# Varying a minibinder against demethylmenaquinone methyltransferase

The binder covered a largely hydrophobic surface made of strands, a helix and neighbouring loops, with acidic side chains around it. That surface belongs to a demethylmenaquinone methyltransferase from Chloroflexota, possibly a single domain of the enzyme. All structures and binding effects here were computed, not measured, and may be mistaken.

Target sequence: MKNIENKSTFVSGLFGRISQKYDYLNTVMTAGRHHSWRKLAVKLGLPYKKGVAVDLATGTGDFSFELLNYETIDEVISLDITPEMLDIALDKARQKNMDQNVTWLVGDSHFLPFNNDSFVCATVGFGVRNFEDVPLAMSEIARVLKPGGKVVILEIVKPSNIIMSKIFFMYFRKITPLLGTLLARDRAAYTYLPDSVGNFMTSDELGNIMDQSGLKNVQIKKFALGSMAILIGEK

Starting binder: MGFDFYELFEKNPVELFKKFLKKLGLKYLDVFFLNEKLREFVKAGLSSEEAYEKMEEAIKEYKKEHGLEA

This is the structural model for those sequences.
Amino acid sequence: MKNIENKSTFVSGLFGRISQKYDYLNTVMTAGRHHSWRKLAVKLGLPYKKGVAVDLATGTGDFSFELLNYETIDEVISLDITPEMLDIALDKARQKNMDQNVTWLVGDSHFLPFNNDSFVCATVGFGVRNFEDVPLAMSEIARVLKPGGKVVILEIVKPSNIIMSKIFFMYFRKITPLLGTLLARDRAAYTYLPDSVGNFMTSDELGNIMDQSGLKNVQIKKFALGSMAILIGEK
Amino acid sequence: MGFDFYELFEKNPVELFKKFLKKLGLKYLDVFFLNEKLREFVKAGLSSEEAYEKMEEAIKEYKKEHGLEA
Repeated sequence: MKNIENKSTFVSGLFGRISQKYDYLNTVMTAGRHHSWRKLAVKLGLPYKKGVAVDLATGTGDFSFELLNYETIDEVISLDITPEMLDIALDKARQKNMDQNVTWLVGDSHFLPFNNDSFVCATVGFGVRNFEDVPLAMSEIARVLKPGGKVVILEIVKPSNIIMSKIFFMYFRKITPLLGTLLARDRAAYTYLPDSVGNFMTSDELGNIMDQSGLKNVQIKKFALGSMAILIGEK
Repeated sequence: MGFDFYELFEKNPVELFKKFLKKLGLKYLDVFFLNEKLREFVKAGLSSEEAYEKMEEAIKEYKKEHGLEA
């Protein structure tokens, strides 16, 4: 049985080492489309009521900044396990004049430092595949959401169609030399990043975990031949 | 201080996090560090007033050691 602490420490160390290249990696892995998918995800998850949002596994802050484009979002509480990611996010926030509307925390999405019923919505972008215990993280998200609040997850998922899975796998093999160039000094990152994508679940499997963890009415939108998904759940 | 530290931590931890970030000029707040210190203070039987003072001191030292000036 995997220990949450062991994976969380490994993930934090790995992403800390590659943090300066993280936005470029996202662009390569999504063929540049992650920005438009983040915009759609936020739009689909917007609350009816005005309030505070939480952005989990915030990375360099792109979901946090997209959330702040909407009047129903007063401020964002943004959490990442990797402090070096937050350094980059802070620089980006200052450049966007959004630094006063975000609170940045180093923490673990399996153990959210928030009370029940705190947030009008939650976002997770490209973080769930790195969670040691996905059901635990989903139950924590359900706990901290206000009744009727939504979580929106944007993630690379395993395509359920076997032909599309082969096409998806061939795409990642073609980017492997670029990953090697970007991560040449980091053998663990070179191994982990492709493995975390290749071994992750389908969008339907993630949706089932969400439903079993207190997130209801799960909706799934698929993109990029089924390799990308937006999942929306409600408390 | 104008509040009960343990009570605020339980009831509205985000407000407490914001108070530390603003008062101490931090870029971000390390929840792992806070939780570790909170457990120490509870085991030591500190009052809310004592725990708040010691938490501020601990965060100031952490800030210096890790270069987290805003």

The binder had 70 residues, and every residue named with a higher number is the target's. Its second helix lay against Ile77, Leu105, Pro113 and Phe114, while the following loop and the start of its third helix ran along Trp104 and Val106. Each step changed the incumbent, the best design so far, beginning with the starting binder.

## 1. Positions 18, 27, 28 and 29

Next to the incumbent, a variant with tyrosine in place of Lys18, tryptophan in place of Lys27, glycine in place of Tyr28 and phenylalanine in place of Leu29 was predicted to bind far worse. It could not be placed reliably on the target. The lysines had formed salt bridges with Glu75 and Asp87, Tyr28 had covered Pro83, Leu86, Trp104 and Val106, and Leu29 had made backbone hydrogen bonds. No single change could be blamed.

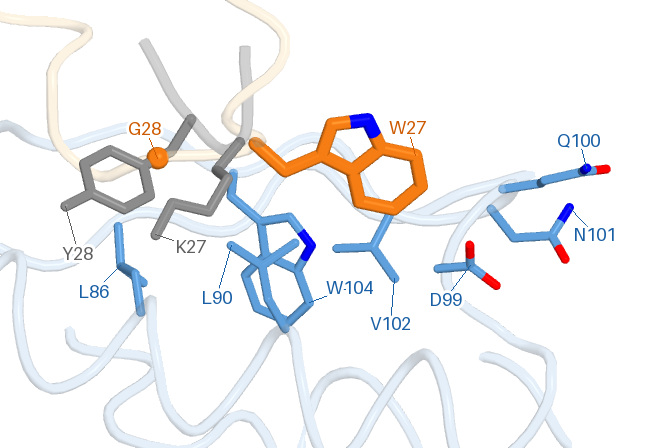
Tryptophan at 27 and glycine at 28, overlaid on the earlier pose near Leu86, Leu90 and Trp104, with old side chains gray, new ones orange and target residues blue. Here and below, any dashes link polar atoms that lie close in one sampled model; the text counts only contacts that most of the models share.

## 2. Position 31

With alanine in place of Val31, predicted binding was greatly reduced. At the start of the third helix, valine had nestled against Leu105, Val106 and Pro113. Alanine kept the backbone hydrogen bond to Val106 but packed only against Pro113, suggesting that a lone methyl group left this hydrophobic spot underfilled.

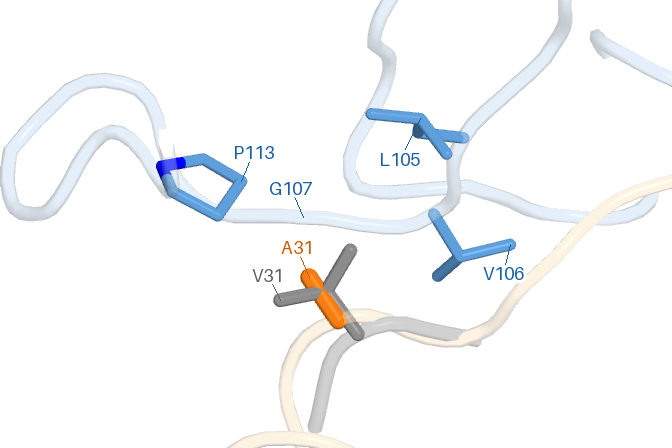
Alanine in place of Val31, with the target's Leu105, Val106 and Pro113.

## 3. Position 30

Proline in place of Asp30 gave what was likely a poorer binder. Aspartate had rested against Val106, which proline only grazed. Tyr28 gained hydrogen bonds, but Val31 lost its packing against Val106, and Phe32 lost Ile81 and Asp108. Proline's rigid ring may have disturbed the turn into the third helix.

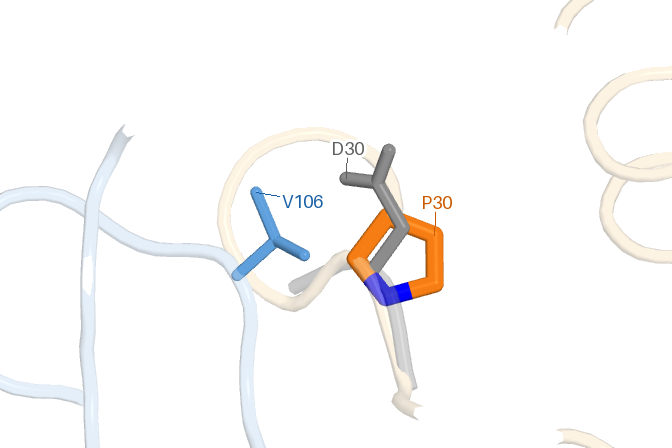
Proline in place of Asp30, beside the target's Val106.

## 4. Positions 10, 12, 17 and 18

A variant with arginine in place of Glu10, histidine in place of Asn12, leucine in place of Phe17 and tryptophan in place of Lys18 was modelled as a much weaker binder. No dependable pose emerged. The changes removed both the ring lying on Leu105 and Pro113 and the charge paired with Glu75, but their separate effects were unknown.

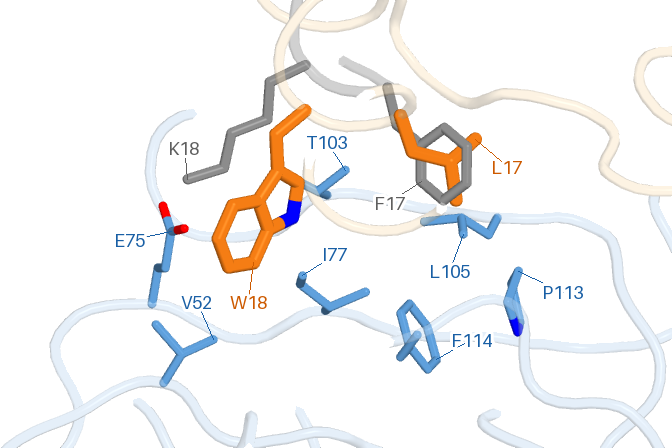
Tryptophan at 18 and leucine at 17, with the target's Glu75, Ile77, Leu105 and Pro113.

## 5. Position 17

With tyrosine in place of Phe17, predicted affinity rose. The ring, on the second helix, still lay against Leu105 and Pro113 and now reached Phe114, while its hydroxyl allowed a hydrogen bond to the backbone of Pro113. These gains apparently outweighed the loss of Val31's packing against Val106. This variant became the incumbent.

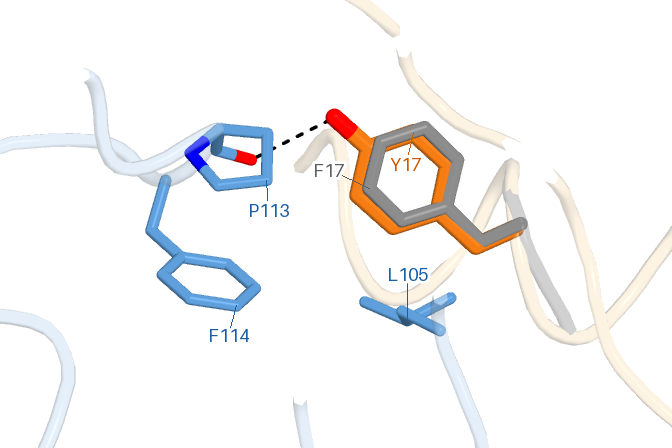
Tyrosine in place of Phe17, with the target's Leu105, Pro113 and Phe114.

## 6. Position 57

Next to the incumbent, the variant with lysine in place of Glu57 was predicted to bind about equally well. Neither side chain, on the fourth helix, made lasting contact with the target, which probably explained why reversing the charge mattered so little. The change was not kept.

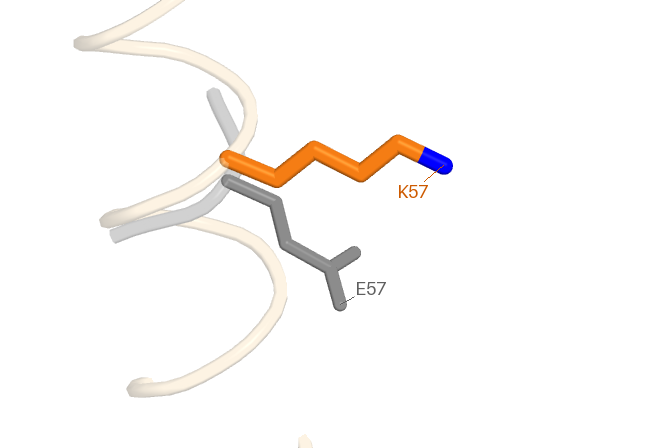
Lysine in place of Glu57, with no target residue near enough to draw.

## 7. Positions 11, 21, 28 and 69

With asparagine in place of Lys11, isoleucine in place of Leu21, arginine in place of Tyr28 and leucine in place of Glu69, binding was presumably reduced. Arg28 formed a salt bridge with Asp87, but Lys27 lost its own, so one ion pair merely replaced another. Position 28 also lost Val106, and position 11 its backbone hydrogen bond to Asn115. Ile21 only brushed the target and Leu69 stayed clear.

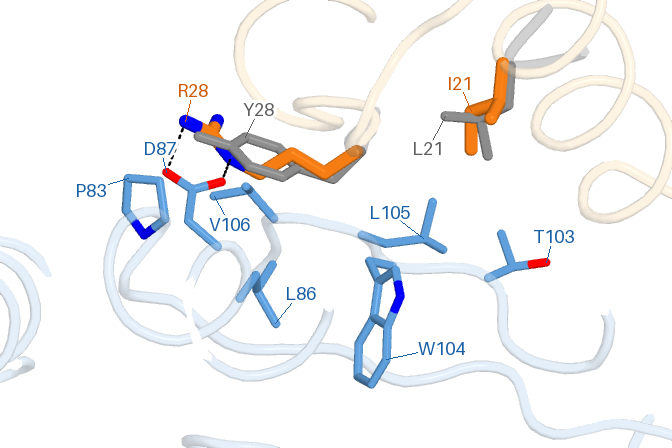
Arginine at 28 and isoleucine at 21, with the target's Pro83, Leu86, Asp87 and Trp104.

## 8. Position 31

Threonine in place of Val31 made for a likely poorer binder. Similar in shape to valine, it kept the existing contacts and added a hydrogen bond to the backbone of Val106. The contacts did not explain the decline, though burying a hydroxyl can cost more than its new bond repays.

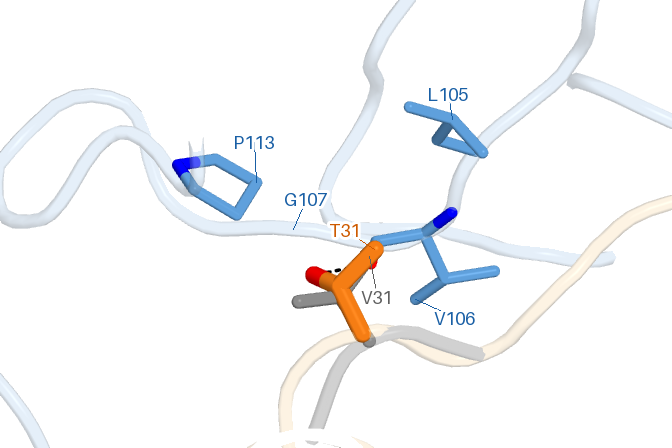
Threonine in place of Val31, with the target's Leu105, Val106 and Pro113.

## 9. Position 27

As a variant of the incumbent, the design with leucine in place of Lys27 was a far weaker binder in the prediction. Leucine still touched Leu90 but could not form the salt bridge with Asp87, and Glu10's backbone hydrogen bond to Asn115 also disappeared. Hydrophobic contact alone seemed insufficient at this loop position.

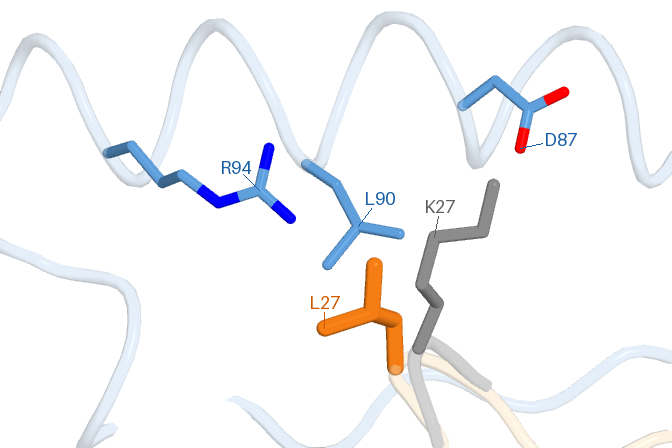
Leucine in place of Lys27, with the target's Asp87, Leu90 and Arg94.

## 10. Position 17

For the variant with histidine in place of Tyr17, computed affinity fell sharply. Histidine touched the same Leu105, Pro113 and Phe114 but made no hydrogen bond to Pro113, and Glu10's bond to Asn115 was lost too. A smaller, more polar ring probably suited this hydrophobic patch poorly, and new packing by Phe3 and Val31 did not compensate.

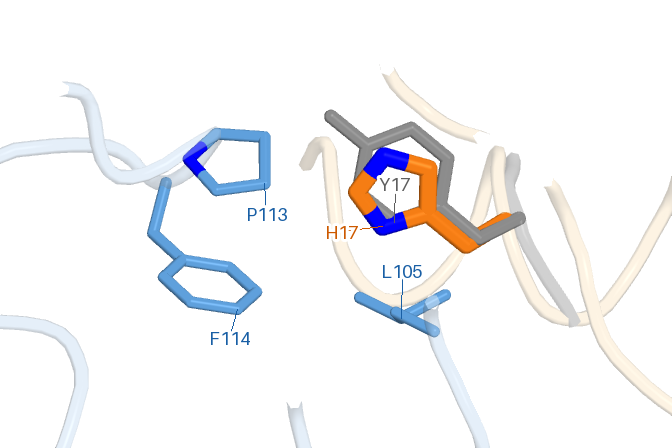
Histidine in place of Tyr17, with the target's Leu105, Pro113 and Phe114.

## 11. Positions 17, 31, 32 and 35

Next to the incumbent, a variant with phenylalanine in place of Tyr17, threonine in place of Val31, isoleucine in place of Phe32 and valine in place of Asn35 was predicted to bind better. It became the new incumbent.

Phe17 kept tyrosine's packing without its hydrogen bond, and Thr31 again added a bond to Val106. Phe32 had covered Ile81, Val106, Gly107 and Asp108, whereas isoleucine met only Gly107. Val35 lightly touched Pro113, where asparagine had made no lasting contact.

These contacts offered no clear explanation. Taken singly, phenylalanine at 17 and threonine at 31 had each fared worse than the residues they replaced here. The gain therefore seemed to depend on position 32, position 35 or the combination.

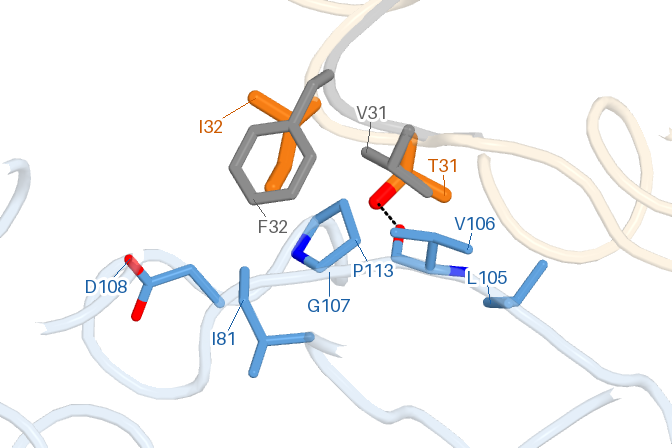
Threonine at 31 and isoleucine at 32, with the target's Ile81, Val106, Gly107 and Pro113.

## 12. Position 21

With alanine in place of Leu21, binding was expected to weaken. Leucine, on the second helix, had only skimmed Thr103, Trp104 and Leu105, and alanine lost even that. Leu29's backbone hydrogen bond to Trp104 also vanished, suggesting that leucine's bulk helped hold the binder's loop in position.

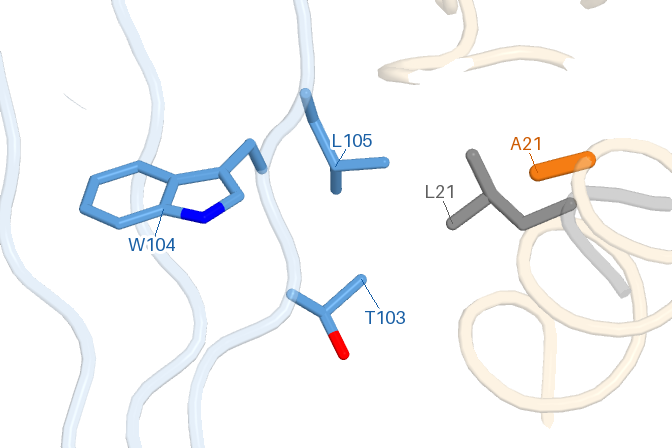
Alanine in place of Leu21, with the target's Thr103, Trp104 and Leu105.

## 13. Positions 10, 27, 28 and 30

Arginine in place of both Glu10 and Lys27, threonine in place of Tyr28 and glutamine in place of Asp30 gave what was likely a much poorer binder. The binder moved, and none of the four positions stayed in contact. Their links to Asn115, Asp87 and Val106 went, as did Leu29's bond to Trp104. Keeping a positive charge at 27 was not enough in this combination.

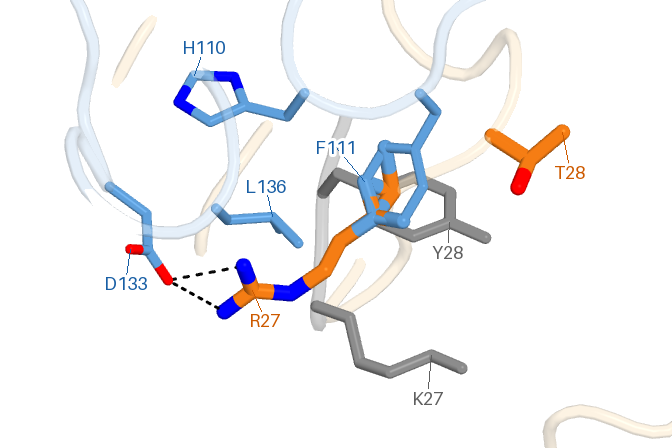
Threonine at 28 and arginine at 27, with the old binder overlaid on the new pose and the target's His110, Phe111, Asp133 and Leu136 drawn.

## 14. Positions 10, 12, 21 and 28

A variant with histidine in place of Glu10, phenylalanine in place of Asn12, isoleucine in place of Leu21 and proline in place of Tyr28 was modelled as a far weaker binder. In an altered pose, Phe12 made backbone hydrogen bonds to Pro113 and Asn115, and Ile21 met Thr103. However, positions 10 and 11 lost their bonds to Asn115, and Pro28 kept only Leu86 and Trp104 of tyrosine's partners. The new contacts apparently could not replace the old.

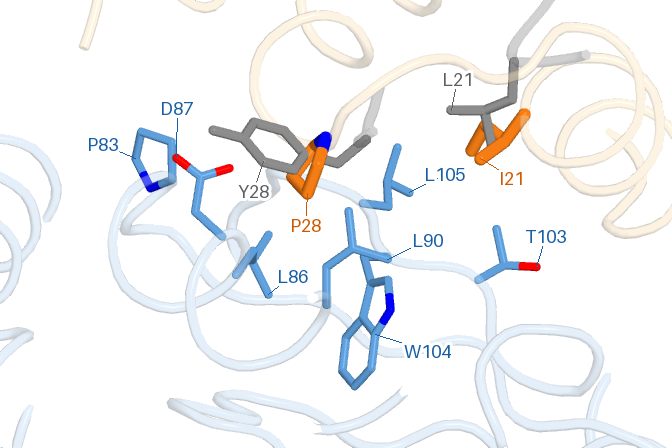
Proline at 28 and isoleucine at 21, with the target's Pro83, Leu86, Thr103 and Trp104.

## 15. Positions 10, 13, 14 and 18

For the variant with aspartate in place of Glu10, phenylalanine in place of Pro13, isoleucine in place of Val14 and glutamate in place of Lys18, predicted affinity fell steeply. Its position on the target was uncertain. Pro13 and Val14 had both fitted against Phe114, so larger residues may have crowded it, while Glu18 may have repelled lysine's former partner, Glu75.

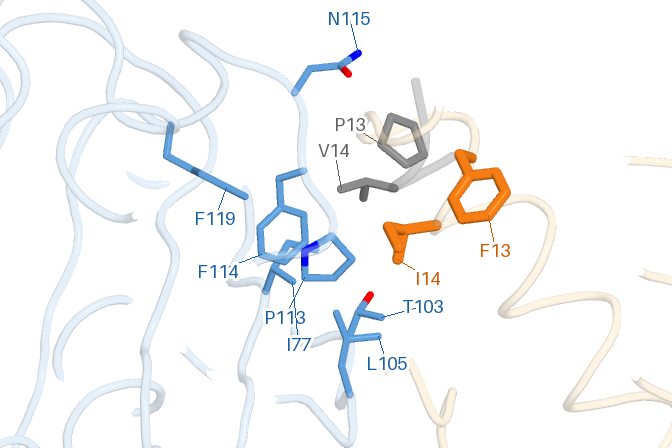
Isoleucine at 14 and phenylalanine at 13, with the target's Ile77, Phe114 and Asn115.

## 16. Position 42

Next to the incumbent, the variant with methionine in place of Val42 was predicted to bind about as well. Neither residue, farther along the third helix, kept in touch with the target, so the longer side chain presumably had little to offer. The incumbent stayed.

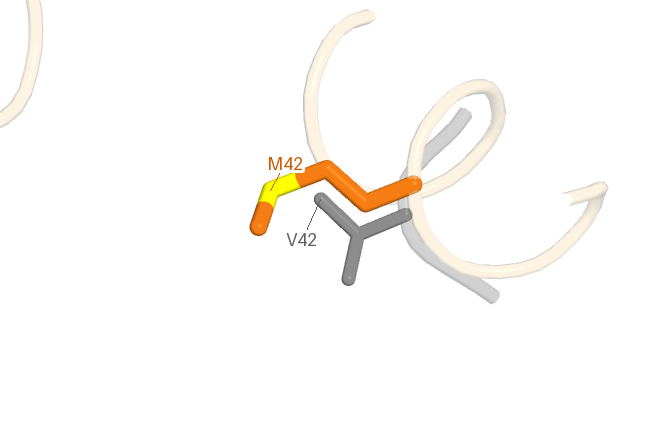
Methionine in place of Val42, with no target residue near enough to draw.

## What the predictions favor on this target

The best design came from step 11 and was predicted to bind better than the starting binder, with a confidently modelled interface. Since position 17 had returned to phenylalanine, it differed only by Thr31, Ile32 and Val35.

Final binder: MGFDFYELFEKNPVELFKKFLKKLGLKYLDTIFLVEKLREFVKAGLSSEEAYEKMEEAIKEYKKEHGLEA

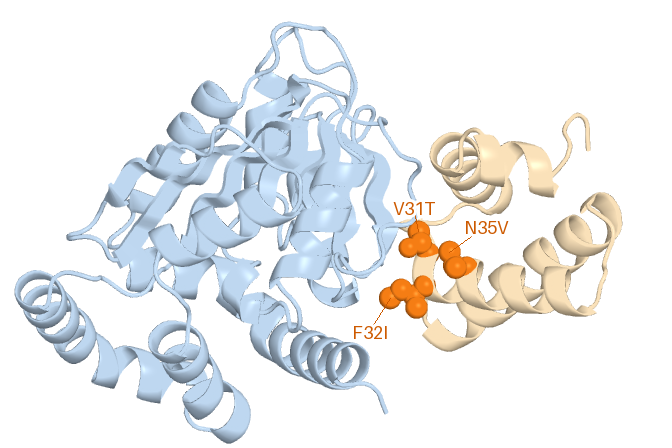
The final complex, with the target pale blue, the binder pale orange and side chains that differ from the start as orange spheres.

The predictions favored a six-membered aromatic ring at binder position 17, over the target's Leu105, Pro113 and Phe114, and a positive charge at 27, opposite Asp87. They also favored a branched side chain at 31: valine in a direct comparison, or threonine alongside Phe17, Ile32 and Val35. Leucine at 21 and aspartate at 30 seemed to support the loop, where Leu29 paired its backbone with Trp104 and Val106.

Tyr28's broad packing, Lys18's salt bridge with Glu75, the compact Pro13 and Val14, and the backbone bonds from positions 10 and 11 to Asn115 also looked worth keeping, although these positions were only changed in groups.

The changes to avoid, by these predictions, were alanine at 21 or 31, histidine at 17, leucine at 27 and proline at 30. Changes away from the interface made little difference, and an added hydrogen bond or salt bridge did not guarantee a predicted gain.